# A nanobody against a BrnT family toxin

A phenylalanine flanked by two aspartates marks a loop on our target, a BrnT family toxin from Gammaproteobacteria. The site extends from this loop onto strands carrying acidic, aromatic and aliphatic side chains. All structures here are modeled, so every effect on binding is a prediction rather than a measurement.

Target sequence: MKVEYDESKNQRNIEARGLPFTLVDRFDFDGALEVEQLVKGERRYFALGHIEGRLHVLVYTLRGDAVRVTSLRKANKREVRKYGAFCES

Starting nanobody: EVQLVESGGGLVKPGGSLRLSCAASGFTGSDYTSAWFRQAPGKEREFVSAIKLRGITLYARSVKGRFTISRDNAKNSLYLQMNSLRAEDTAVYYCAASSKPYAIFTEGGNDYWGQGTLVTVSS

Co-folded model of the target and the binder:
Amino acid sequence: MKVEYDESKNQRNIEARGLPFTLVDRFDFDGALEVEQLVKGERRYFALGHIEGRLHVLVYTLRGDAVRVTSLRKANKREVRKYGAFCES
Amino acid sequence: EVQLVESGGGLVKPGGSLRLSCAASGFTGSDYTSAWFRQAPGKEREFVSAIKLRGITLYARSVKGRFTISRDNAKNSLYLQMNSLRAEDTAVYYCAASSKPYAIFTEGGNDYWGQGTLVTVSS
């Protein structure tokens, strides 16, 4: 999987959250809930899925065959409940 | 060797329903994410719906609540139930399969394609 990102965004995310964007290599896309969003004419994908057993939110775009990471954070309690309810239904 | 064959397209009035089928051969459906795309005249091929290996379903916002994707692993078949059809749903519908679950939303992210089935929604 090819991964792209803005290096200064990556550094800010490391400093603020301890989450380098390279962690997307460990993101479980097959088990993720996703929605497509249209933001200023660009398609973005909001994905709720696991990295190493912990639920995260990944926002990404697709550039050819590369995943371009826009945002990565841990899921909040509401998102964890939403994911759990979907898996139980 | 992999083949995807769509069927079930046709002419239907607005508000009507139609069920598309996709028969797969040459691989097991449980090894790939399966998807439906569509292409209207003069437009790019667009994502409609997908079902992931673990059964998570995804829908384009324009069809959510009206279309239902399903899979029958015993028949190696993919289905799209289309309800409350509108004129803007008129398109050639394509079955697709991908080994890249992160790329299912794009034409380039799907490895295999059927030849398509035409759905026309007209009064």
């Amino acid at each position: 999987m090819k991964v792209e990102y803005d290096e200064s965004k990556n550094q800010r995310n490391i400093e603020a959250r301890g989450l380098p964007f390279t962690l997307v290599d460990r993101f479980d896309f097959d088990g993720a809930l996703e929605v497509e969003q249209l933001v200023k004419g660009e398609r973005r994908y909001f994905a709720l899925g696991h990295i190493e057993g912990r639920l995260h939110v990944l926002v990404y775009t697709l550039r050819g065959d590369a995943v371009r990471v826009t945002s990565l954070r841990k899921a909040n309690k509401r998102e964890v409940r939403k994911y759990g309810a979907f898996c139980e239904s | 060797e992999v083949q995807l064959v769509e069927s079930g397209g046709g002419l239907v009035k607005p508000g009507g329903s139609l069920r598309l089928s996709c028969a797969a051969s040459g691989f097991t459906g449980s090894d790939y994410t399966s998807a439906w795309f569509r292409q209207a005249p003069g437009k790019e091929r667009e994502f409609v719906s997908a079902i992931k290996l673990r059964g998570i379903t995804l829908y384009a916002r324009s069809v959510k609540g009206r279309f239902t994707i399903s899979r029958d692993n015993a028949k190696n078949s993919l289905y799209l139930q289309m309800n409350s059809l509108r004129a803007e749903d008129t398109a050639v519908y394509y079955c697709a399969a991908s080994s890249k679950p992160y790329a299912i939303f794009t034409e380039g992210g799907n490895d295999y394609w059927g030849q398509g089935t035409l759905v026309t929604v007209s009064s």

Numbering runs sequentially along each chain, without an antibody scheme. Every substitution is in the nanobody, and each design is built on and compared with the baseline, the best design so far.

## CDR2 and the acidic loop

Q: Binder I56, in CDR2, rests against target G31, A32, L33 and F86. What does I56Q do?

A: Predicted affinity is lower, and the variant has no reliable modeled placement. Glutamine probably suits this largely nonpolar patch poorly, since its amide needs hydrogen-bond partners.

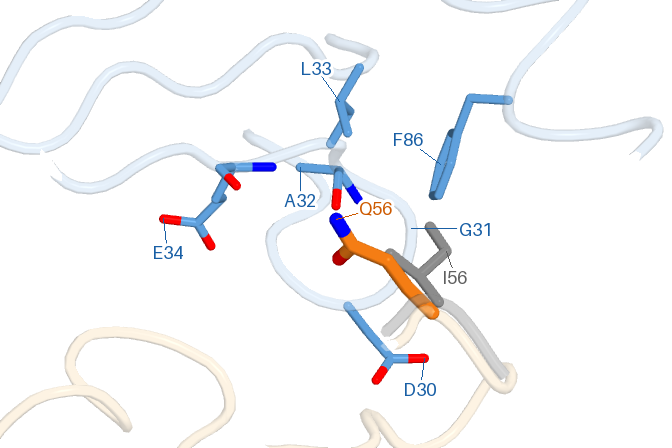
I56Q near target G31, A32, L33 and F86, with the old side chain gray, the new one orange and target residues blue. Dashes in these pictures mark polar contacts in a single prediction; some don't hold up in repeat predictions, and the text doesn't count them.

Q: Binder R54 forms salt bridges with target D28 and D30. How does R54Y fare?

A: The substitution is predicted to be damaging. Its contacts are uncertain, but a neutral tyrosine cannot pair charges with the aspartates, which may explain the loss.

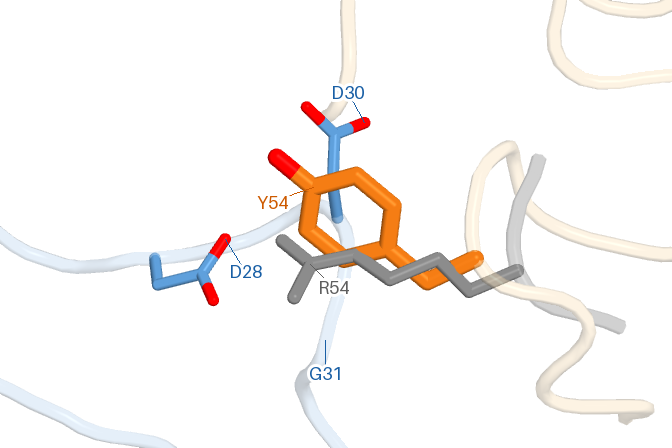
R54Y beside target D28, D30 and G31.

## The reach from target F29 to E34

Q: Suppose we combine R54E, L58I, Y102W and F105L. Besides R54's salt bridges, binder L58 touches target E34; in CDR3, Y102 meets target M1, F29, Y60 and V67, and F105 meets target E34 and Y45. What follows?

A: Predicted affinity is far lower, with no dependable pose. Glutamate beside the target aspartates could be repelled, although no single substitution can take the blame.

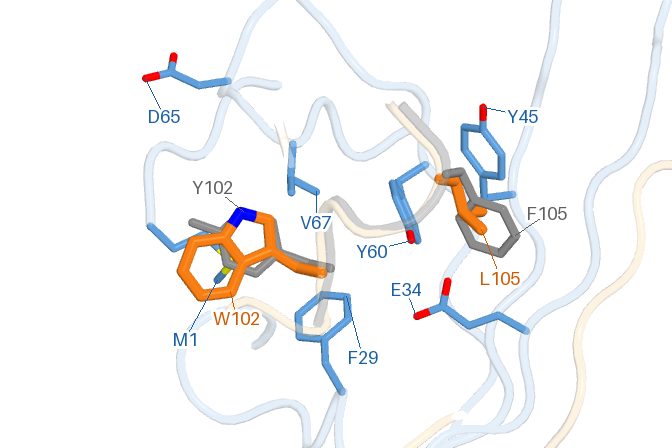
Y102W and F105L among target M1, F29, E34, Y45 and V67.

Q: Binder K52, in CDR2, hydrogen-bonds to the backbone of target F29 and A32, touches D30 and forms a salt bridge with E34. What about K52Y?

A: It is predicted to be severely damaging, and the binding arrangement is unresolved. Lysine's charged tip can serve several oxygen atoms at once, a role that a rigid phenol probably cannot fill.

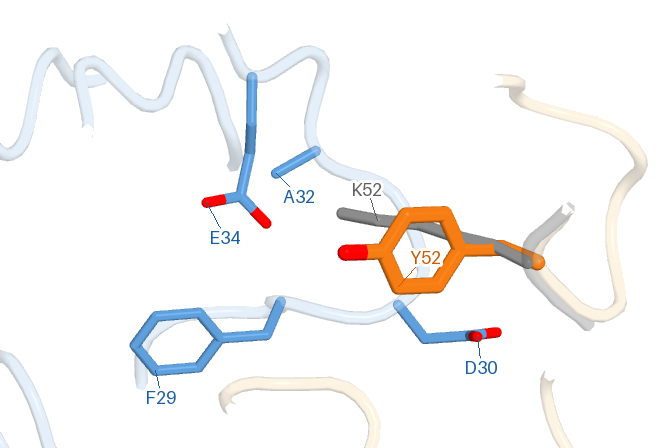
K52Y laid onto the baseline's pose, with target F29, D30, A32 and E34.

Q: Binder Y102 lies against target M1, F29 and V67, while its backbone hydrogen-bonds to target Y60. Where does Y102P leave us?

A: With lower predicted affinity. Proline still touches target F29 and V67 but loses M1 and the Y60 bond, and binder P101 parts from target F29. Proline's short reach and constrained backbone, which lacks an amide hydrogen, are plausible causes.

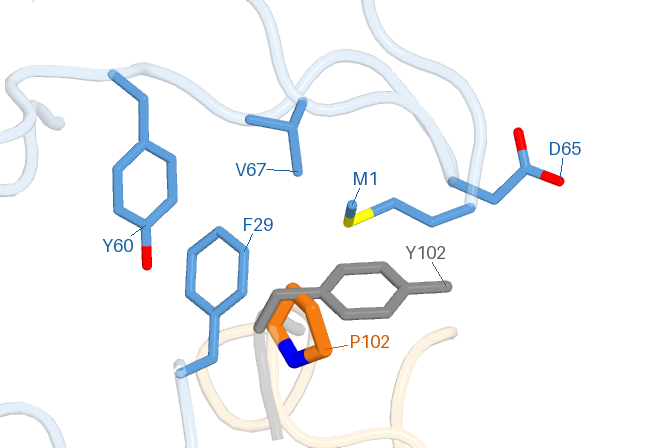
Y102P with target M1, F29, Y60 and V67.

## CDR1 and CDR2

Q: The nanobody's G29, in CDR1, has no persistent contact with the toxin. What do you expect of G29I?

A: Predicted affinity is higher, and this design becomes the baseline. Isoleucine makes no lasting target contact either, and binder I56 loses touch with target A32, so the contacts do not explain the gain.

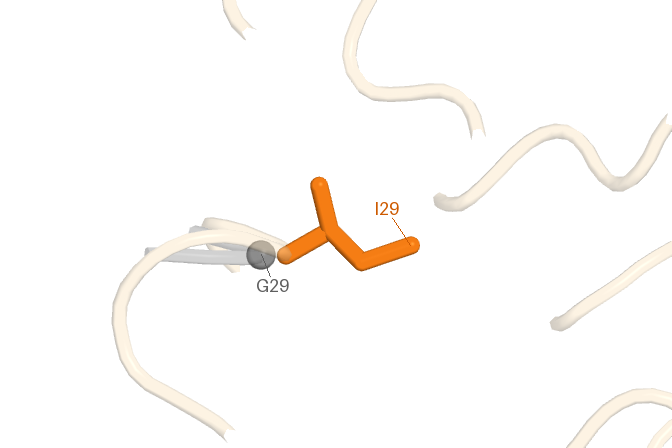
G29I, with no target residue close enough to be drawn.

Q: Binder K52 ties the target's F29 and A32 backbone to E34 and touches D30. What happens with K52V?

A: Predicted affinity is much lower, and no trustworthy pose emerges. Both a small aliphatic residue and a large aromatic one fare badly here, suggesting that lysine's charge and hydrogen bonding matter.

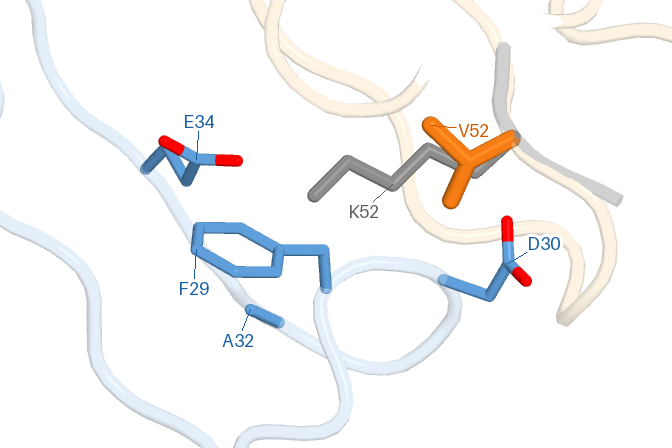
K52V laid onto the baseline's pose, with target F29, D30, A32 and E34.

Q: Next door, binder L53 leans on target D30. How does L53R compare?

A: Predicted affinity is essentially unchanged, so the baseline keeps leucine. Arginine forms a salt bridge with target D30, but the cost of shedding water from both charges may offset it.

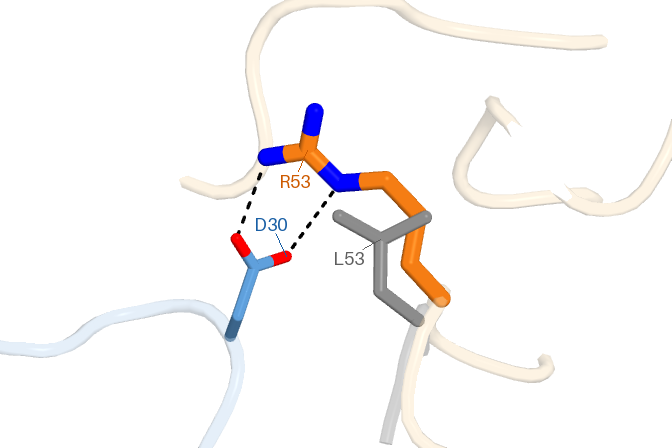
L53R beside target D30.

## Around target L62 and D65

Q: Binder G109, in CDR3, has no regular partner on the target. What does G109L bring?

A: This substitution is predicted to be damaging. Leucine reaches target L62 and D65, and binder F105 adds target V35, so the contacts leave the decline unexplained. Losing glycine's backbone freedom may carry a cost in this setting.

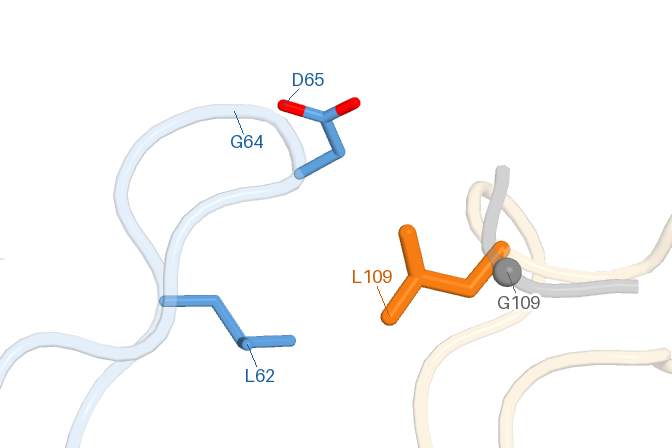
G109L near target L62, G64 and D65.

Q: Now take L53R, L58I, G109L and N110Y together. Binder L53 touches target D30 and L58 touches target L33 and E34, while CDR3's G109 and N110 lack stable contacts. Which way does it go?

A: The combination is predicted to be advantageous, and all four substitutions enter the baseline. Binder R53 pairs with target D30, I58 retains leucine's partners, L109 touches target D65, and Y110 has no consistent contact.

Elsewhere, binder Y102 gains a hydrogen bond to the target D65 backbone. Binder A103 takes over Y102's backbone bond to target Y60 and touches target L62, while binder P101 loses target D30. Since L53R alone is neutral and G109L alone unfavorable, the gain may come from L58I, N110Y or interplay within the set.

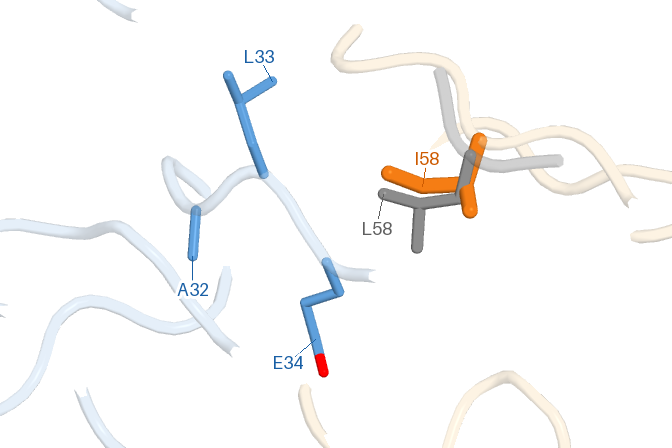
L58I beside target A32, L33 and E34.

## CDR3 across target F29 and the strands

Q: Consider R53F, P101T, F105H and T106V. Binder R53 pairs with target D30, P101 touches target F29, F105 covers target E34, V35, E36 and Y45, and T106 hydrogen-bonds to target Y45 and touches L62. What is the net effect?

A: Predicted affinity is lower. Binder F53 trades the salt bridge for a backbone hydrogen bond to target D30, which also gains contact with binder T101 and bonds to R54. H105 keeps the same neighbors. V106 touches target Y45 and L62 without the hydrogen bond, and binder Y102 loses its bond to target D65. The lost bonds may matter, but the substitutions cannot be separated.

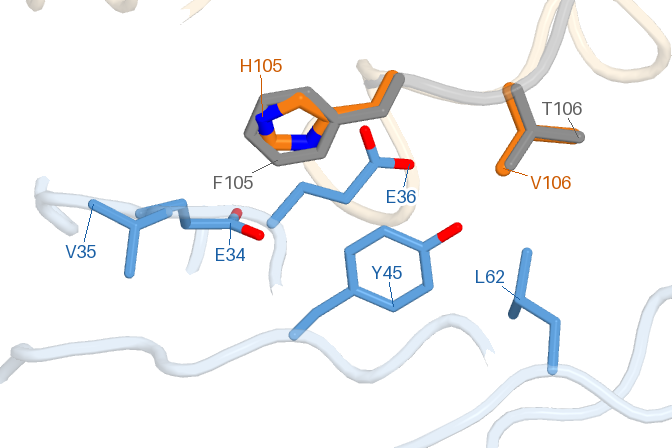
F105H and T106V with target E34, V35, E36, Y45 and L62.

Q: Binder P101 sits against target F29. What comes of P101W?

A: Tryptophan is predicted to be damaging. It still touches target F29, but binder A103 loses its bond to target Y60, and binder T106 loses target Y45 and L62. Replacing compact, rigid proline with a bulky residue probably shifts the loop.

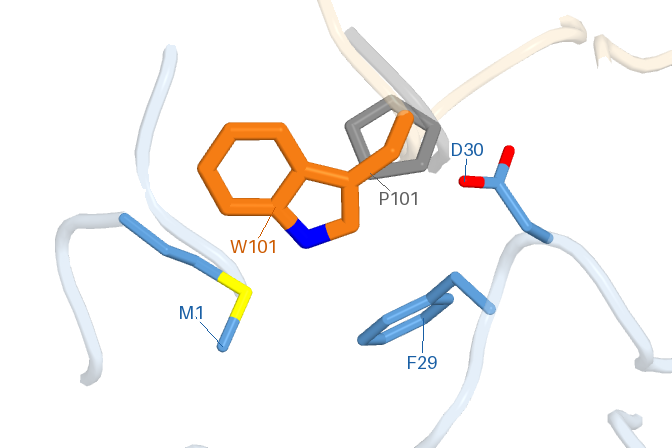
P101W near target M1, F29 and D30.

Q: Binder F105 spans target E34, V35, E36 and Y45. How does F105L fare on its own?

A: Predicted affinity is far lower. Leucine retains only target E36. Binder L109 gains target L62, but R53 and I58 lose their packing against target D30 and E34, respectively. Hydrophobicity alone seems insufficient, as this stretch of strand appears to favor a broad, flat ring.

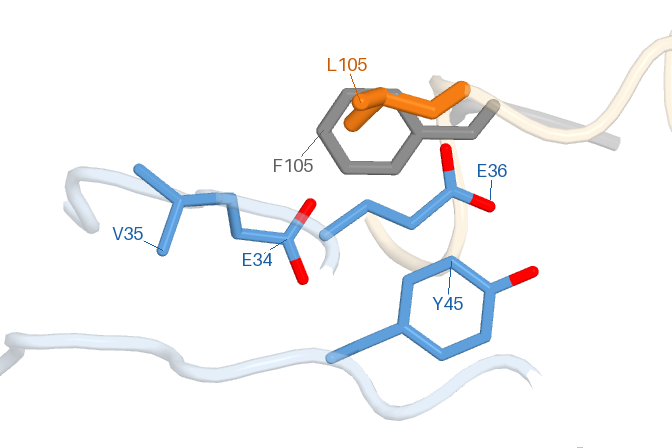
F105L with target E34, V35, E36 and Y45.

Q: Binder Y102 contacts target M1, F29 and V67 and hydrogen-bonds to the D65 backbone. What if we make Y102I?

A: The design has lower predicted affinity. Isoleucine keeps target M1 and F29 but misses V67 and D65, and binder A103 loses its bond to target Y60. Like proline, it probably fills too little of this patch.

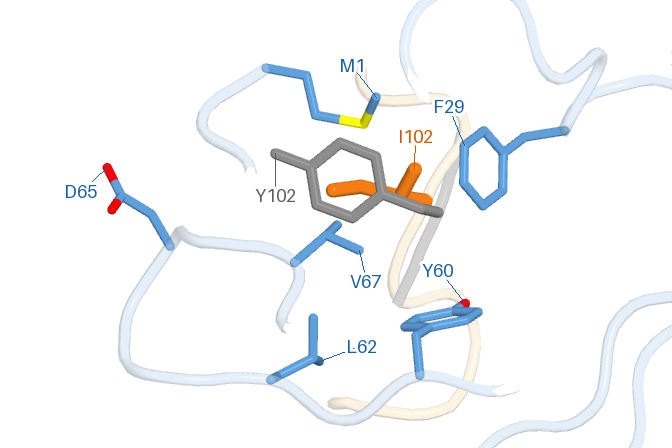
Y102I among target M1, F29, Y60, D65 and V67.

Q: What about R53N, I58Y, Y102E and F105Y together? The outgoing CDR2 residues contact target D30, L33 and E34, while the CDR3 rings cover target M1, F29, D65, V67, E34 through E36, and Y45.

A: This set is predicted to be severely damaging, and its placement is too uncertain to read. Putting glutamate's charge into the nonpolar patch is one plausible cause, though the other substitutions may contribute.

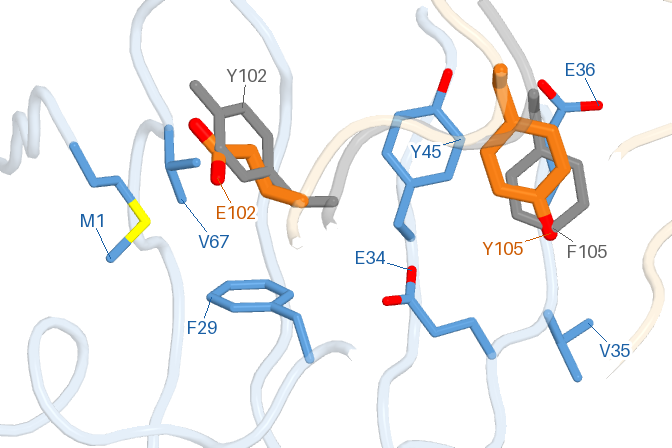
Y102E and F105Y with target M1, F29, E34, Y45 and V67.

Q: Y102F removes the hydroxyl from the binder residue that touches target M1, F29 and V67 and bonds to the D65 backbone. What is your guess?

A: It is predicted to be tolerated, performing about as well as tyrosine, which stays in the baseline. Phenylalanine lacks the hydrogen bond but contacts target M1, F29, L62 and V67. Set beside proline and isoleucine, this suggests that the aromatic ring does most of the work.

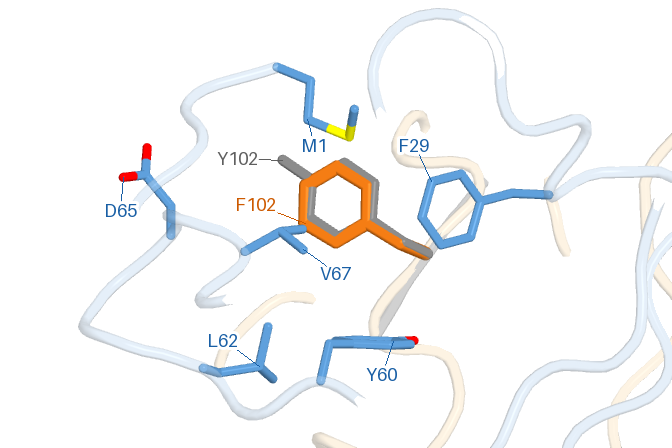
Y102F among target M1, F29, L62, D65 and V67.

Q: Binder A103 touches target L62, and its backbone hydrogen-bonds to target Y60. What does A103G do?

A: Predicted affinity is higher, and glycine joins the baseline. The Y60 bond survives, and binder L109 now meets target L62 in alanine's place. Removing the methyl group may let CDR3 settle more comfortably.

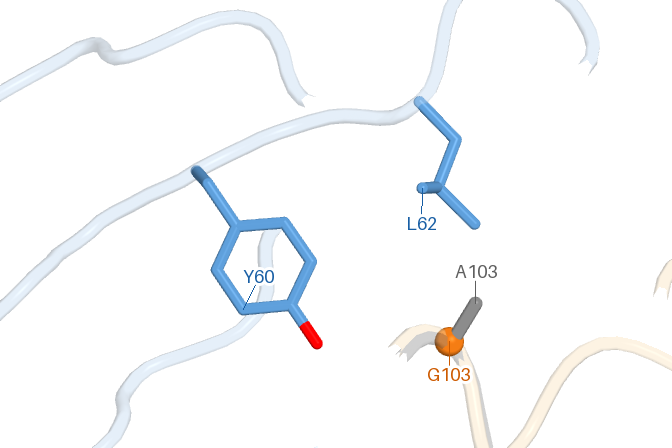
A103G beside target Y60 and L62.

## CDR2 and CDR3 together

Q: Take K52R, K100R, Y102P and F105R. Binder K52 engages target F29, D30, A32 and E34, and K100 only grazes target D65. Binder Y102 meets target M1, F29, L62, D65 and V67, and F105 covers target E34 through E36 and Y45. How does this design compare?

A: Its predicted affinity is much lower, with no credible pose to inspect. Added positive charge apparently cannot make up for removing both rings and altering the lysine, although the individual effects remain entangled.

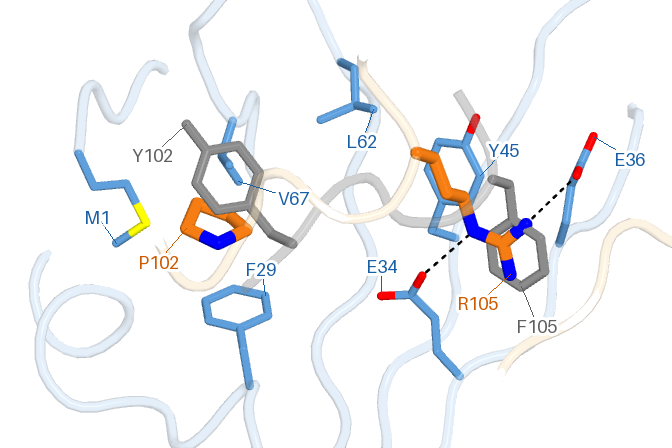
Y102P and F105R with target M1, F29, E34, E36, Y45 and V67.

## The interface as a whole

The best design carries G29I, L53R, L58I, A103G, G109L and N110Y. Its predicted affinity is far higher than the starting nanobody's, and its interface is modeled with confidence.

Its sequence: EVQLVESGGGLVKPGGSLRLSCAASGFTISDYTSAWFRQAPGKEREFVSAIKRRGITIYARSVKGRFTISRDNAKNSLYLQMNSLRAEDTAVYYCAASSKPYGIFTEGLYDYWGQGTLVTVSS

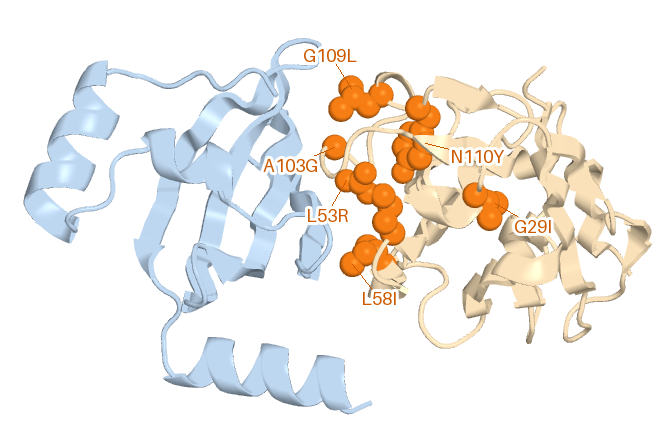
The whole final complex, with the target pale blue, the binder pale orange and side chains that differ from the start as orange spheres.

What does this target want from a binder? In CDR2, the predictions favor lysine at 52, joining the target's loop backbone to E34, arginine at 54 beside the target aspartates, and a nonpolar side chain at 56 against target G31 and F86. Binder position 53 accepts leucine or arginine.

In CDR3, they favor proline at 101, tyrosine or phenylalanine at 102 against target M1, F29 and V67, glycine at 103 with its backbone bonded to target Y60, and phenylalanine at 105 across the strands. They also favor binder I29, for reasons the contacts do not reveal, and I58, L109 and Y110 as a set with R53.

The predictions argue against replacing binder K52, exchanging the rings at 102 or 105 for aliphatic side chains, or crowding position 101 with tryptophan. An added contact or salt bridge does not by itself mean higher predicted affinity, so judge each substitution together with its neighbors.